Client: Which surface of the target does my nanobody cover?

Consultant: It lies across several strands of a cupin from Pseudomonadota, and over the adjoining loops. The structures and binding changes here are all computed from modelled interfaces, not measured.

Client: The target sequence is: MDEAEFRNKAKAEGYSEPEVHEVELALAKEMHTHDQSVLSLVLSGECTMINENGFKTIGPGDCCENPAGTLHTEQIGANGVIALVSIK

My starting nanobody is: QVKLEESGGGLVQAGGSLRLSCAASGRTLDIEWRGWFRQTPGKERELVAAIDLGGSETHYADSVKGRFTISRDNAKSTVYLQMNSLKPEDTAVYYCAAHTAYDQTNYWGPGTQVTVSS

Predicted starting complex, target first:
């Protein structure tokens, strides 16, 4: 999925305007939830999401939705992650 | 292409300890993550602990932090879960898992019962 396709998806599904986030390696690794659903597109780097269903690794061009209230943690790859992030 | 087998479960009194083992066979060099999950009947499965085999990063559920430790022996393709200060609430079937990022596949073992009596 390219950035234009992602922005169209976010708009069509009622998500906020995507913003670029640079995710640092020092992110907290505790299990957590969000009050809002999160839709992300990885622009560079790699991230692994861990939840009740197991593991999911996402890299550049991969889109991921994390519904509100989903208990999860994530591990940022050694080179960090840059992603477009939108919420609803 | 990856087969997992848990061992070390059983019955233990509250306050006691158990050590679970999970041996992997098959294409083990493709594994990037190993983990332990647990499930009680009628409830959703939950993460207990995970370890990144490429780095040395670990993750734990809040309910087990300070009591459980995940570790690895890469020469044996085995991960361990040391469970200390066990509580009746820790009673569950414990499943080990492995993740191959190449094909984004999760592999699961058949599970081992841990029962903590008061």
């Amino acid at each position: 999925m390219d950035e234009a396709e992602f922005r169209n998806k976010a708009k069509a599904e009622g998500y906020s305007e995507p913003e670029v986030h640079e995710v640092e390696l020092a992110l907290a690794k505790e299990m957590h939830t969000h009050d809002q659903s999160v839709l992300s597109l990885v622009l560079s780097g790699e991230c692994t999401m861990i939840n009740e269903n197991g593991f999911k690794t996402i890299g550049p061009g991969d889109c991921c939705e994390n519904p509100a209230g989903t208990l999860h943690t994530e591990q940022i790859g050694a080179n960090g992650v840059i992603a477009l992030v939108s919420i609803k | 292409q990856v087969k997992l087998e848990e061992s070390g479960g059983g019955l233990v009194q509250a306050g006691g300890s158990l050590r679970l083992s999970c041996a992997a066979s098959g294409r083990t060099l493709d594994i990037e993550w190993r983990g332990w999950f647990r499930q009680t009947p009628g409830k959703e499965r939950e993460l207990v602990a995970a370890i990144d085999l490429g780095g040395s990063e670990t993750h734990y559920a809040d309910s087990v932090k300070g009591r459980f430790t995940i570790s690895r022996d890469n020469a044996k393709s085995t991960v361990y879960l040391q469970m200390n200060s066990l509580k009746p609430e820790d009673t569950a079937v414990y499943y080990c898992a492995a993740h191959t990022a190449y094909d984004q596949t999760n592999y699961w073992g058949p599970g081992t019962q841990v029962t903590v009596s008061s």

Numbering is sequential along each chain. The first candidate is H99E, in CDR3, where histidine rests on target F55 and hydrogen-bonds to T57. Can I order it without worrying about losing binding?

Consultant: Yes, predicted binding improves, so it becomes the baseline. E99 lies against target F55, K56 and T57 and hydrogen-bonds to both the backbone and side chain of T57. Binder Q104 gains contacts with target K56 and D62, though binder H59 loses a bond to T73. The carboxylate probably suits the donors along this strand.

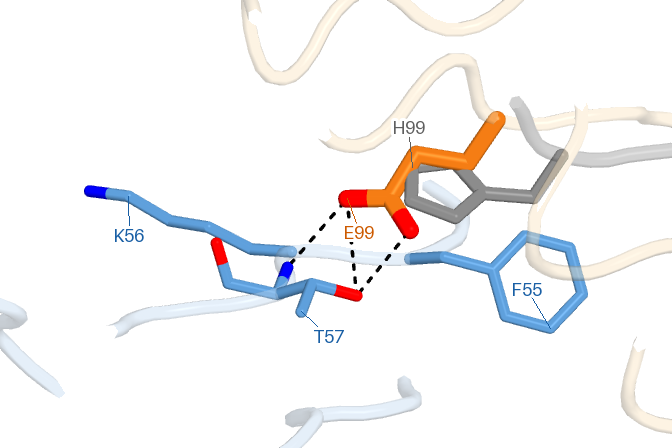
H99E beside target F55, K56 and T57, with the old side chain gray, the new one orange and target residues blue. Throughout, dashed lines are the polar contacts of just the one model drawn; the description keeps to bonds found in a majority of the models.

Client: In CDR2, E57 leans on target Q75. Does E57I make the binder less effective?

Consultant: Yes, it is predicted to be less effective. Isoleucine still touches Q75, but may suit this polar spot less well, and cannot form the salt bridge to target K29 seen in the starting model.

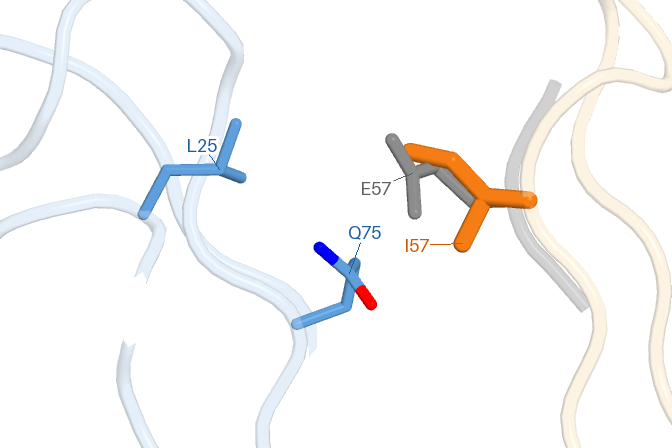
E57I with target L25 and Q75.

Client: Next door, T58 has no consistent target contact. For my report, what is the expected effect of T58S?

Consultant: It is expected to diminish binding. Serine makes no consistent contact either, so the interface offers no explanation.

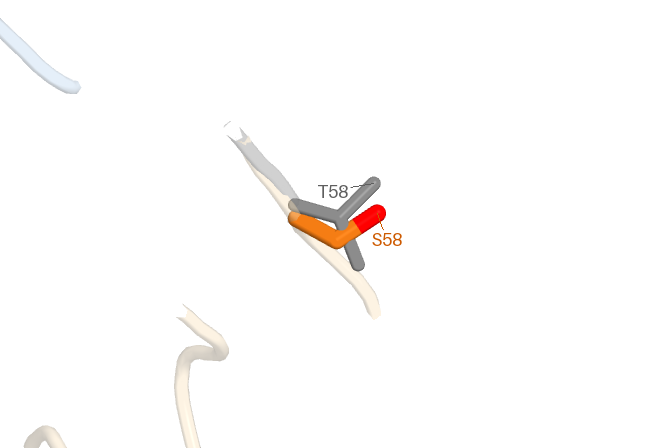
T58S, with no target residue near enough to draw.

Client: W33, in CDR1, hydrogen-bonds to target T48 and packs against T48, I50, F55 and Q75. Your verdict on W33F: tighter, looser or the same?

Consultant: Much looser, by prediction, with no reliable bound arrangement. Phenylalanine is smaller and lacks the indole NH, so it probably sacrifices both coverage and the hydrogen bond.

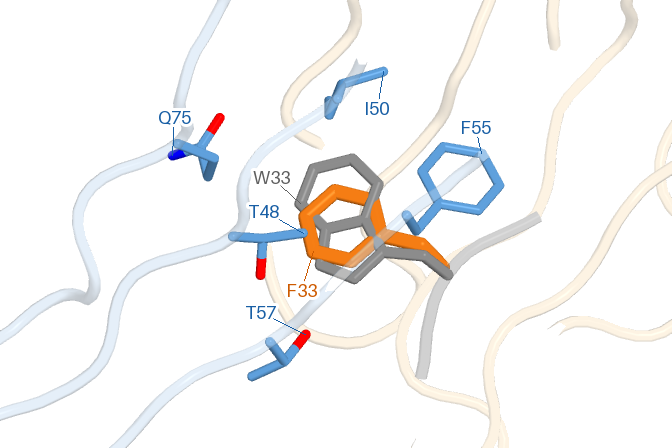
W33F with target T48, I50, F55, T57 and Q75.

Client: Binder G55, in CDR2, has no regular partner on the target. Does G55R do anything to binding?

Consultant: Yes, it weakens predicted binding, although arginine reaches target Q75 and A78 and bonds to the backbone of I76. The loop may need glycine's flexibility more than those contacts.

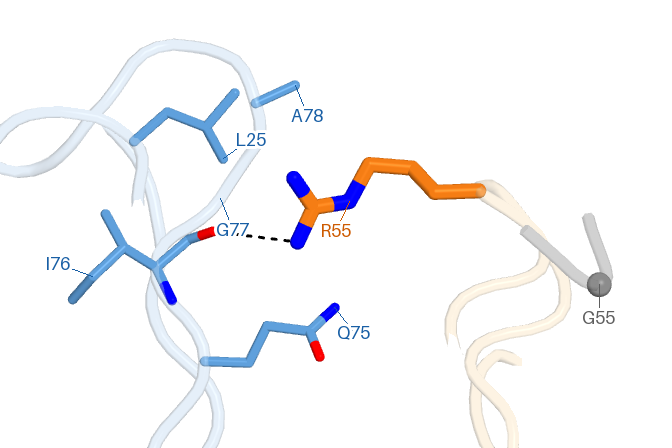
G55R near target Q75, I76 and A78, with the old binder laid onto the new pose.

Client: N106, in CDR3, sits against target F55 and hydrogen-bonds to its backbone. Can I safely order N106R?

Consultant: No, binding likely drops sharply, and the model cannot place the binder with confidence. Arginine is probably too long to keep that close backbone bond.

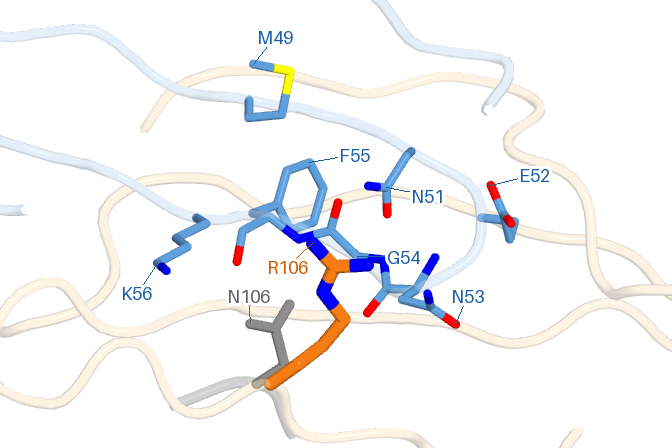
N106R near target G54, F55 and K56, with the variant laid onto the earlier design's pose.

Client: H59, in CDR2, contacts target I50 and T73 and hydrogen-bonds to Q75. Does H59T leave the binder less effective?

Consultant: Yes, far less in the prediction, and no dependable pose emerges. Threonine is presumably too short to span those residues.

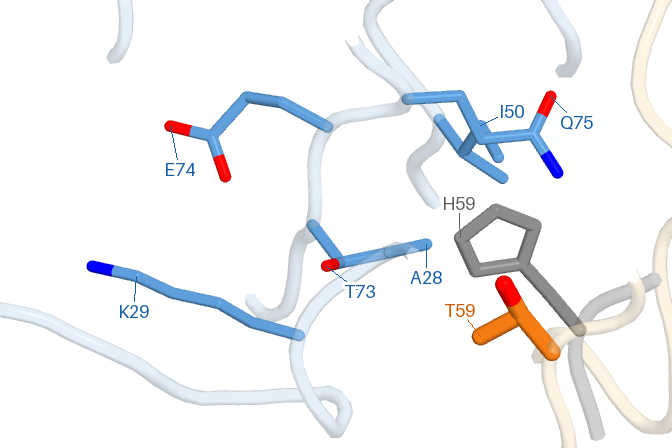
H59T with target I50, T73 and Q75.

Client: R34, in CDR1, only grazes target F55. Briefly, what should I expect from R34M?

Consultant: It is expected to enhance binding, making H99E+R34M the baseline. Methionine also just brushes F55, so contacts don't explain the gain. Removing the charge might help the binder's own packing.

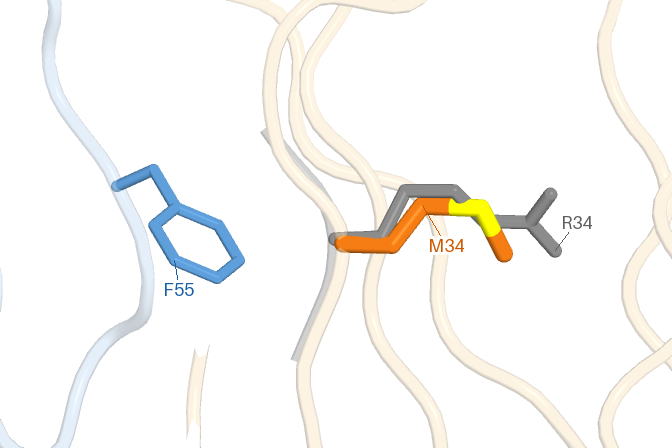
R34M beside target F55.

Client: On this baseline, W33 still bonds to target T48 and covers I50, F55 and Q75. Is W33F tighter, looser or the same here?

Consultant: Looser, the model says. This time a pose forms, with phenylalanine against T48, F55 and Q75, but the T48 hydrogen bond and I50 contact are gone. Binder D52 picks up Q75, apparently without making up the difference.

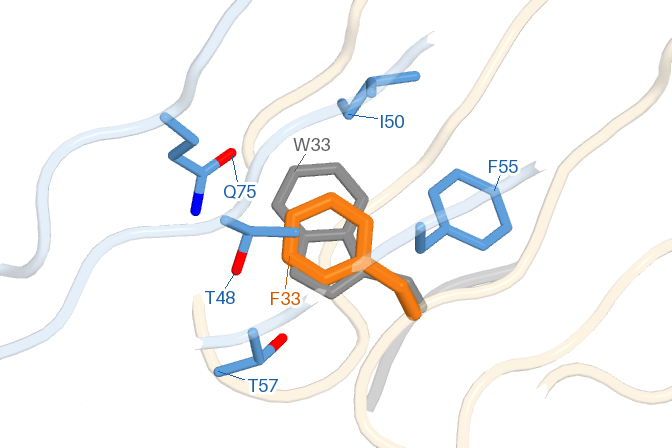
W33F on the R34M background, with target T48, I50, F55 and Q75.

Client: Binder G55 still has no steady partner. Does G55R change binding on this background?

Consultant: Yes, it greatly weakens computed binding. Arginine again bonds to the target's I76 backbone and touches A78, which suggests that the cost lies in giving up glycine.

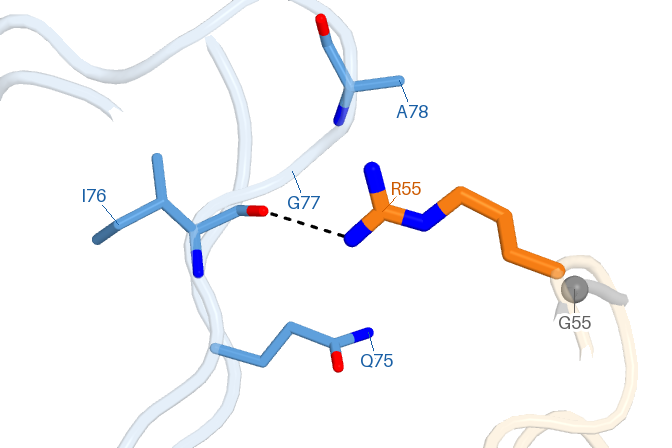
G55R on the R34M background, with target Q75, I76 and A78.

Client: E32, in CDR1, sits close to target E46. Can I order E32S without losing binding?

Consultant: Yes, binding is predicted to improve, and the baseline becomes H99E+R34M+E32S. Serine makes only glancing contact with target T57, so the benefit probably comes from ending the repulsion between two glutamates.

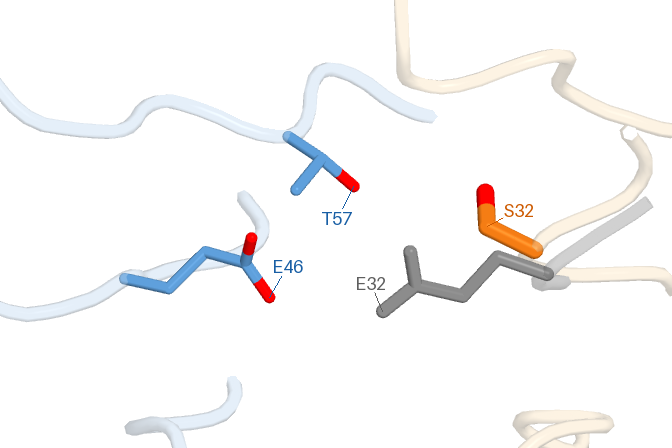
E32S with target E46 and T57.

Client: Binder H59 now touches target K29, I50 and T73 and bonds to Q75. Does H59M make the binder less effective?

Consultant: Yes, predicted binding is much weaker. Methionine lies against I50, T73 and Q75 but loses the hydrogen bond and the K29 contact, and binder T58's backbone lets go of K29 too. Nonpolar bulk alone seems insufficient.

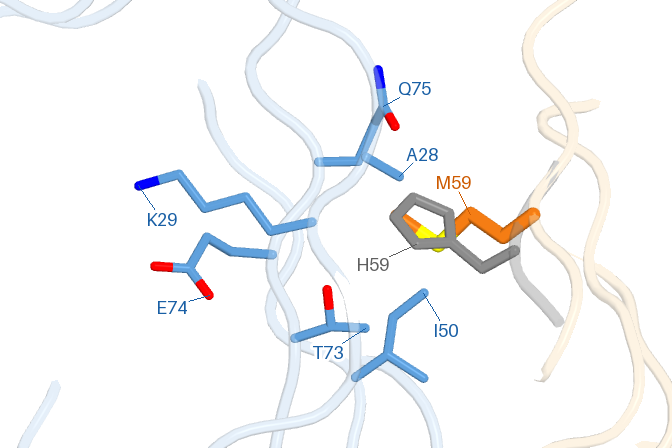
H59M with target K29, I50, T73 and Q75.

Client: Back to W33, on target T48, I50, F55 and Q75. What effect should I report for W33I?

Consultant: It is expected to diminish binding severely, leaving no convincing pose. Isoleucine offers neither a broad ring nor a donor for T48, and this patch appears to favor both.

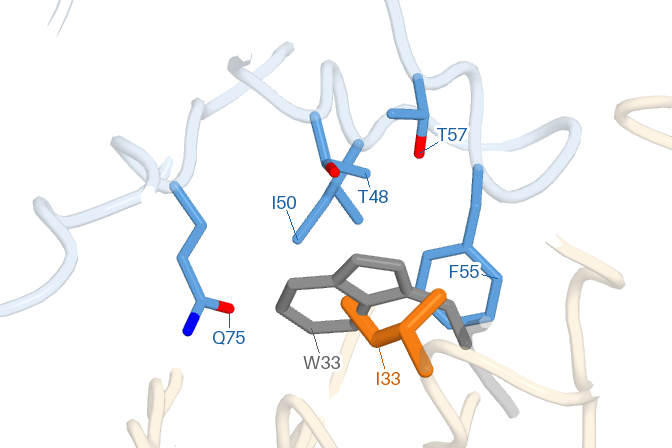
W33I with target T48, I50, F55 and Q75.

Client: Q104, in CDR3, rests on target K56 and hydrogen-bonds to target D62 and the T57 backbone. Your verdict on Q104E?

Consultant: Looser, as modelled. Those contacts disappear, along with binder A101's contact with T57. Swapping the amide for a carboxylate removes a donor and puts negative charge beside target D62, which probably repels it.

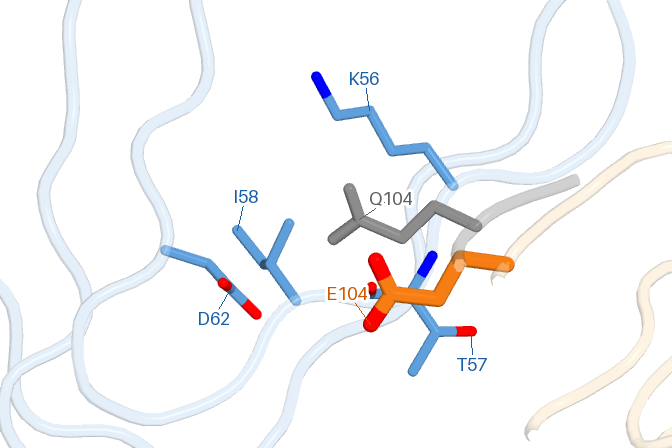
Q104E with target K56, T57 and D62.

Client: Does H59Y do anything, given histidine's contacts with target K29, I50, T73 and Q75?

Consultant: Yes, it weakens predicted binding, though less than threonine or methionine did. Tyrosine keeps T73 and reaches target M31, bonding to its backbone, but gives up K29, I50 and Q75. Like the other replacements, it seems unable to match histidine's combination of size and polarity.

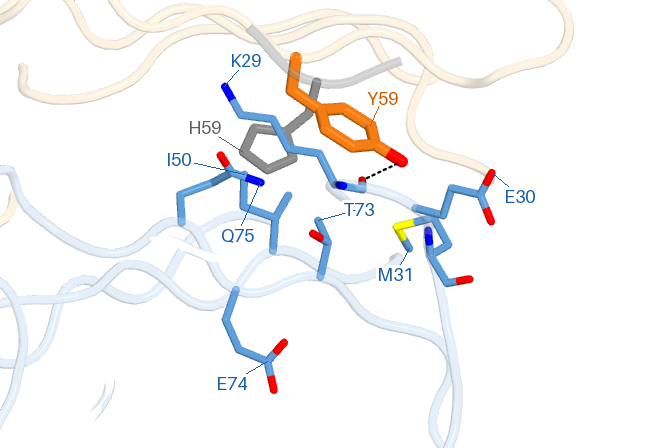
H59Y with target K29, M31, I50, T73 and Q75.

Client: Binder E99 lies along target F55, K56 and T57, bonding to T57's backbone and side chain. Can I order E99V without worry?

Consultant: No, expect a steep drop in binding, as the model finds no trustworthy placement. Valine's side chain cannot hydrogen-bond, whereas histidine and glutamate both engage T57, which likely explains the loss.

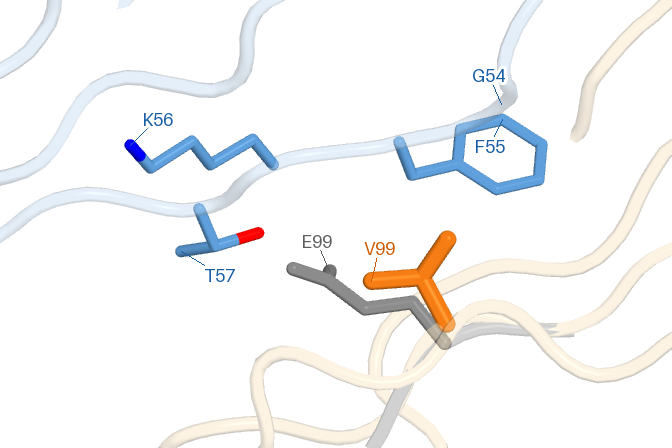
E99V near target F55, K56 and T57, with the variant laid onto the earlier design's pose.

Client: G35, in CDR1, scarcely reaches target F55. Does G35L render the binder less effective?

Consultant: Yes, it is predicted to be far less effective, with no well-defined complex. Glycine probably leaves room for F55 or for neighbouring binder side chains, which leucine would crowd.

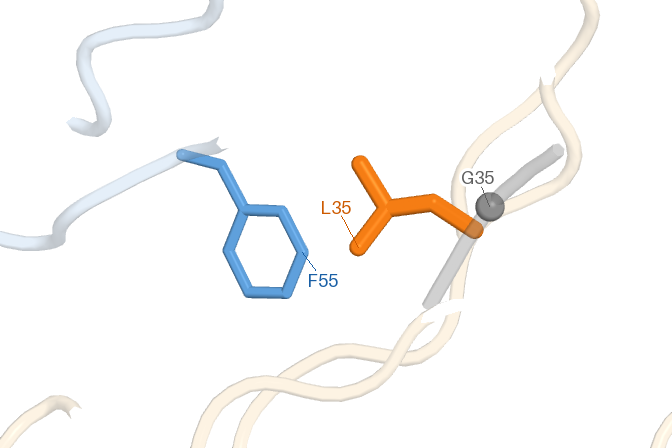
G35L beside target F55.

Client: Which design comes out best overall?

Consultant: E32S+R34M+H99E. Its predicted binding is far better than the starting design's, and the modelled interface is moderately confident.

Its sequence is: QVKLEESGGGLVQAGGSLRLSCAASGRTLDISWMGWFRQTPGKERELVAAIDLGGSETHYADSVKGRFTISRDNAKSTVYLQMNSLKPEDTAVYYCAAETAYDQTNYWGPGTQVTVSS

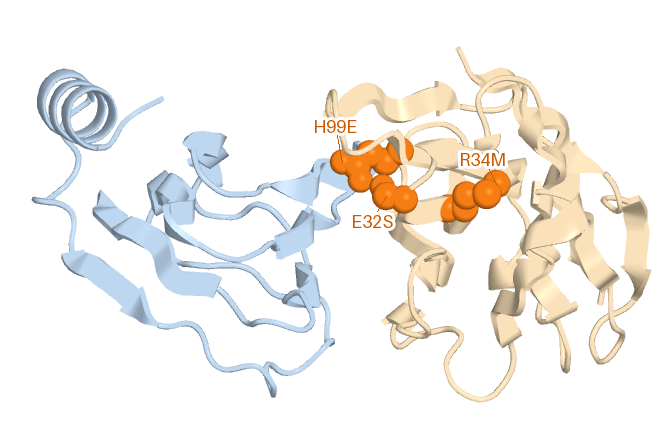
The final complex, with the target pale blue, the binder pale orange and the side chains that differ from the start as orange spheres.

Client: So what does this target want from a binder?

Consultant: The predictions favor a broad aromatic with a hydrogen-bond donor, binder W33, over target T48, I50, F55 and Q75, with a compact polar ring, H59, alongside it. Framework residues F37, L47 and W108 add packing, though no candidate varies them. Along the target strand from F55 to T57, the model prefers polar partners: glutamate at binder position 99, a neutral amide at 104 and a short amide at 106.

It also favors serine at binder position 32, methionine at 34, and keeping E57, T58 and the glycines at 35 and 55. The changes to avoid are acids facing target E46 or D62, nonpolar replacements for hydrogen-bonding side chains, and bulk at those glycines, even where it adds contacts.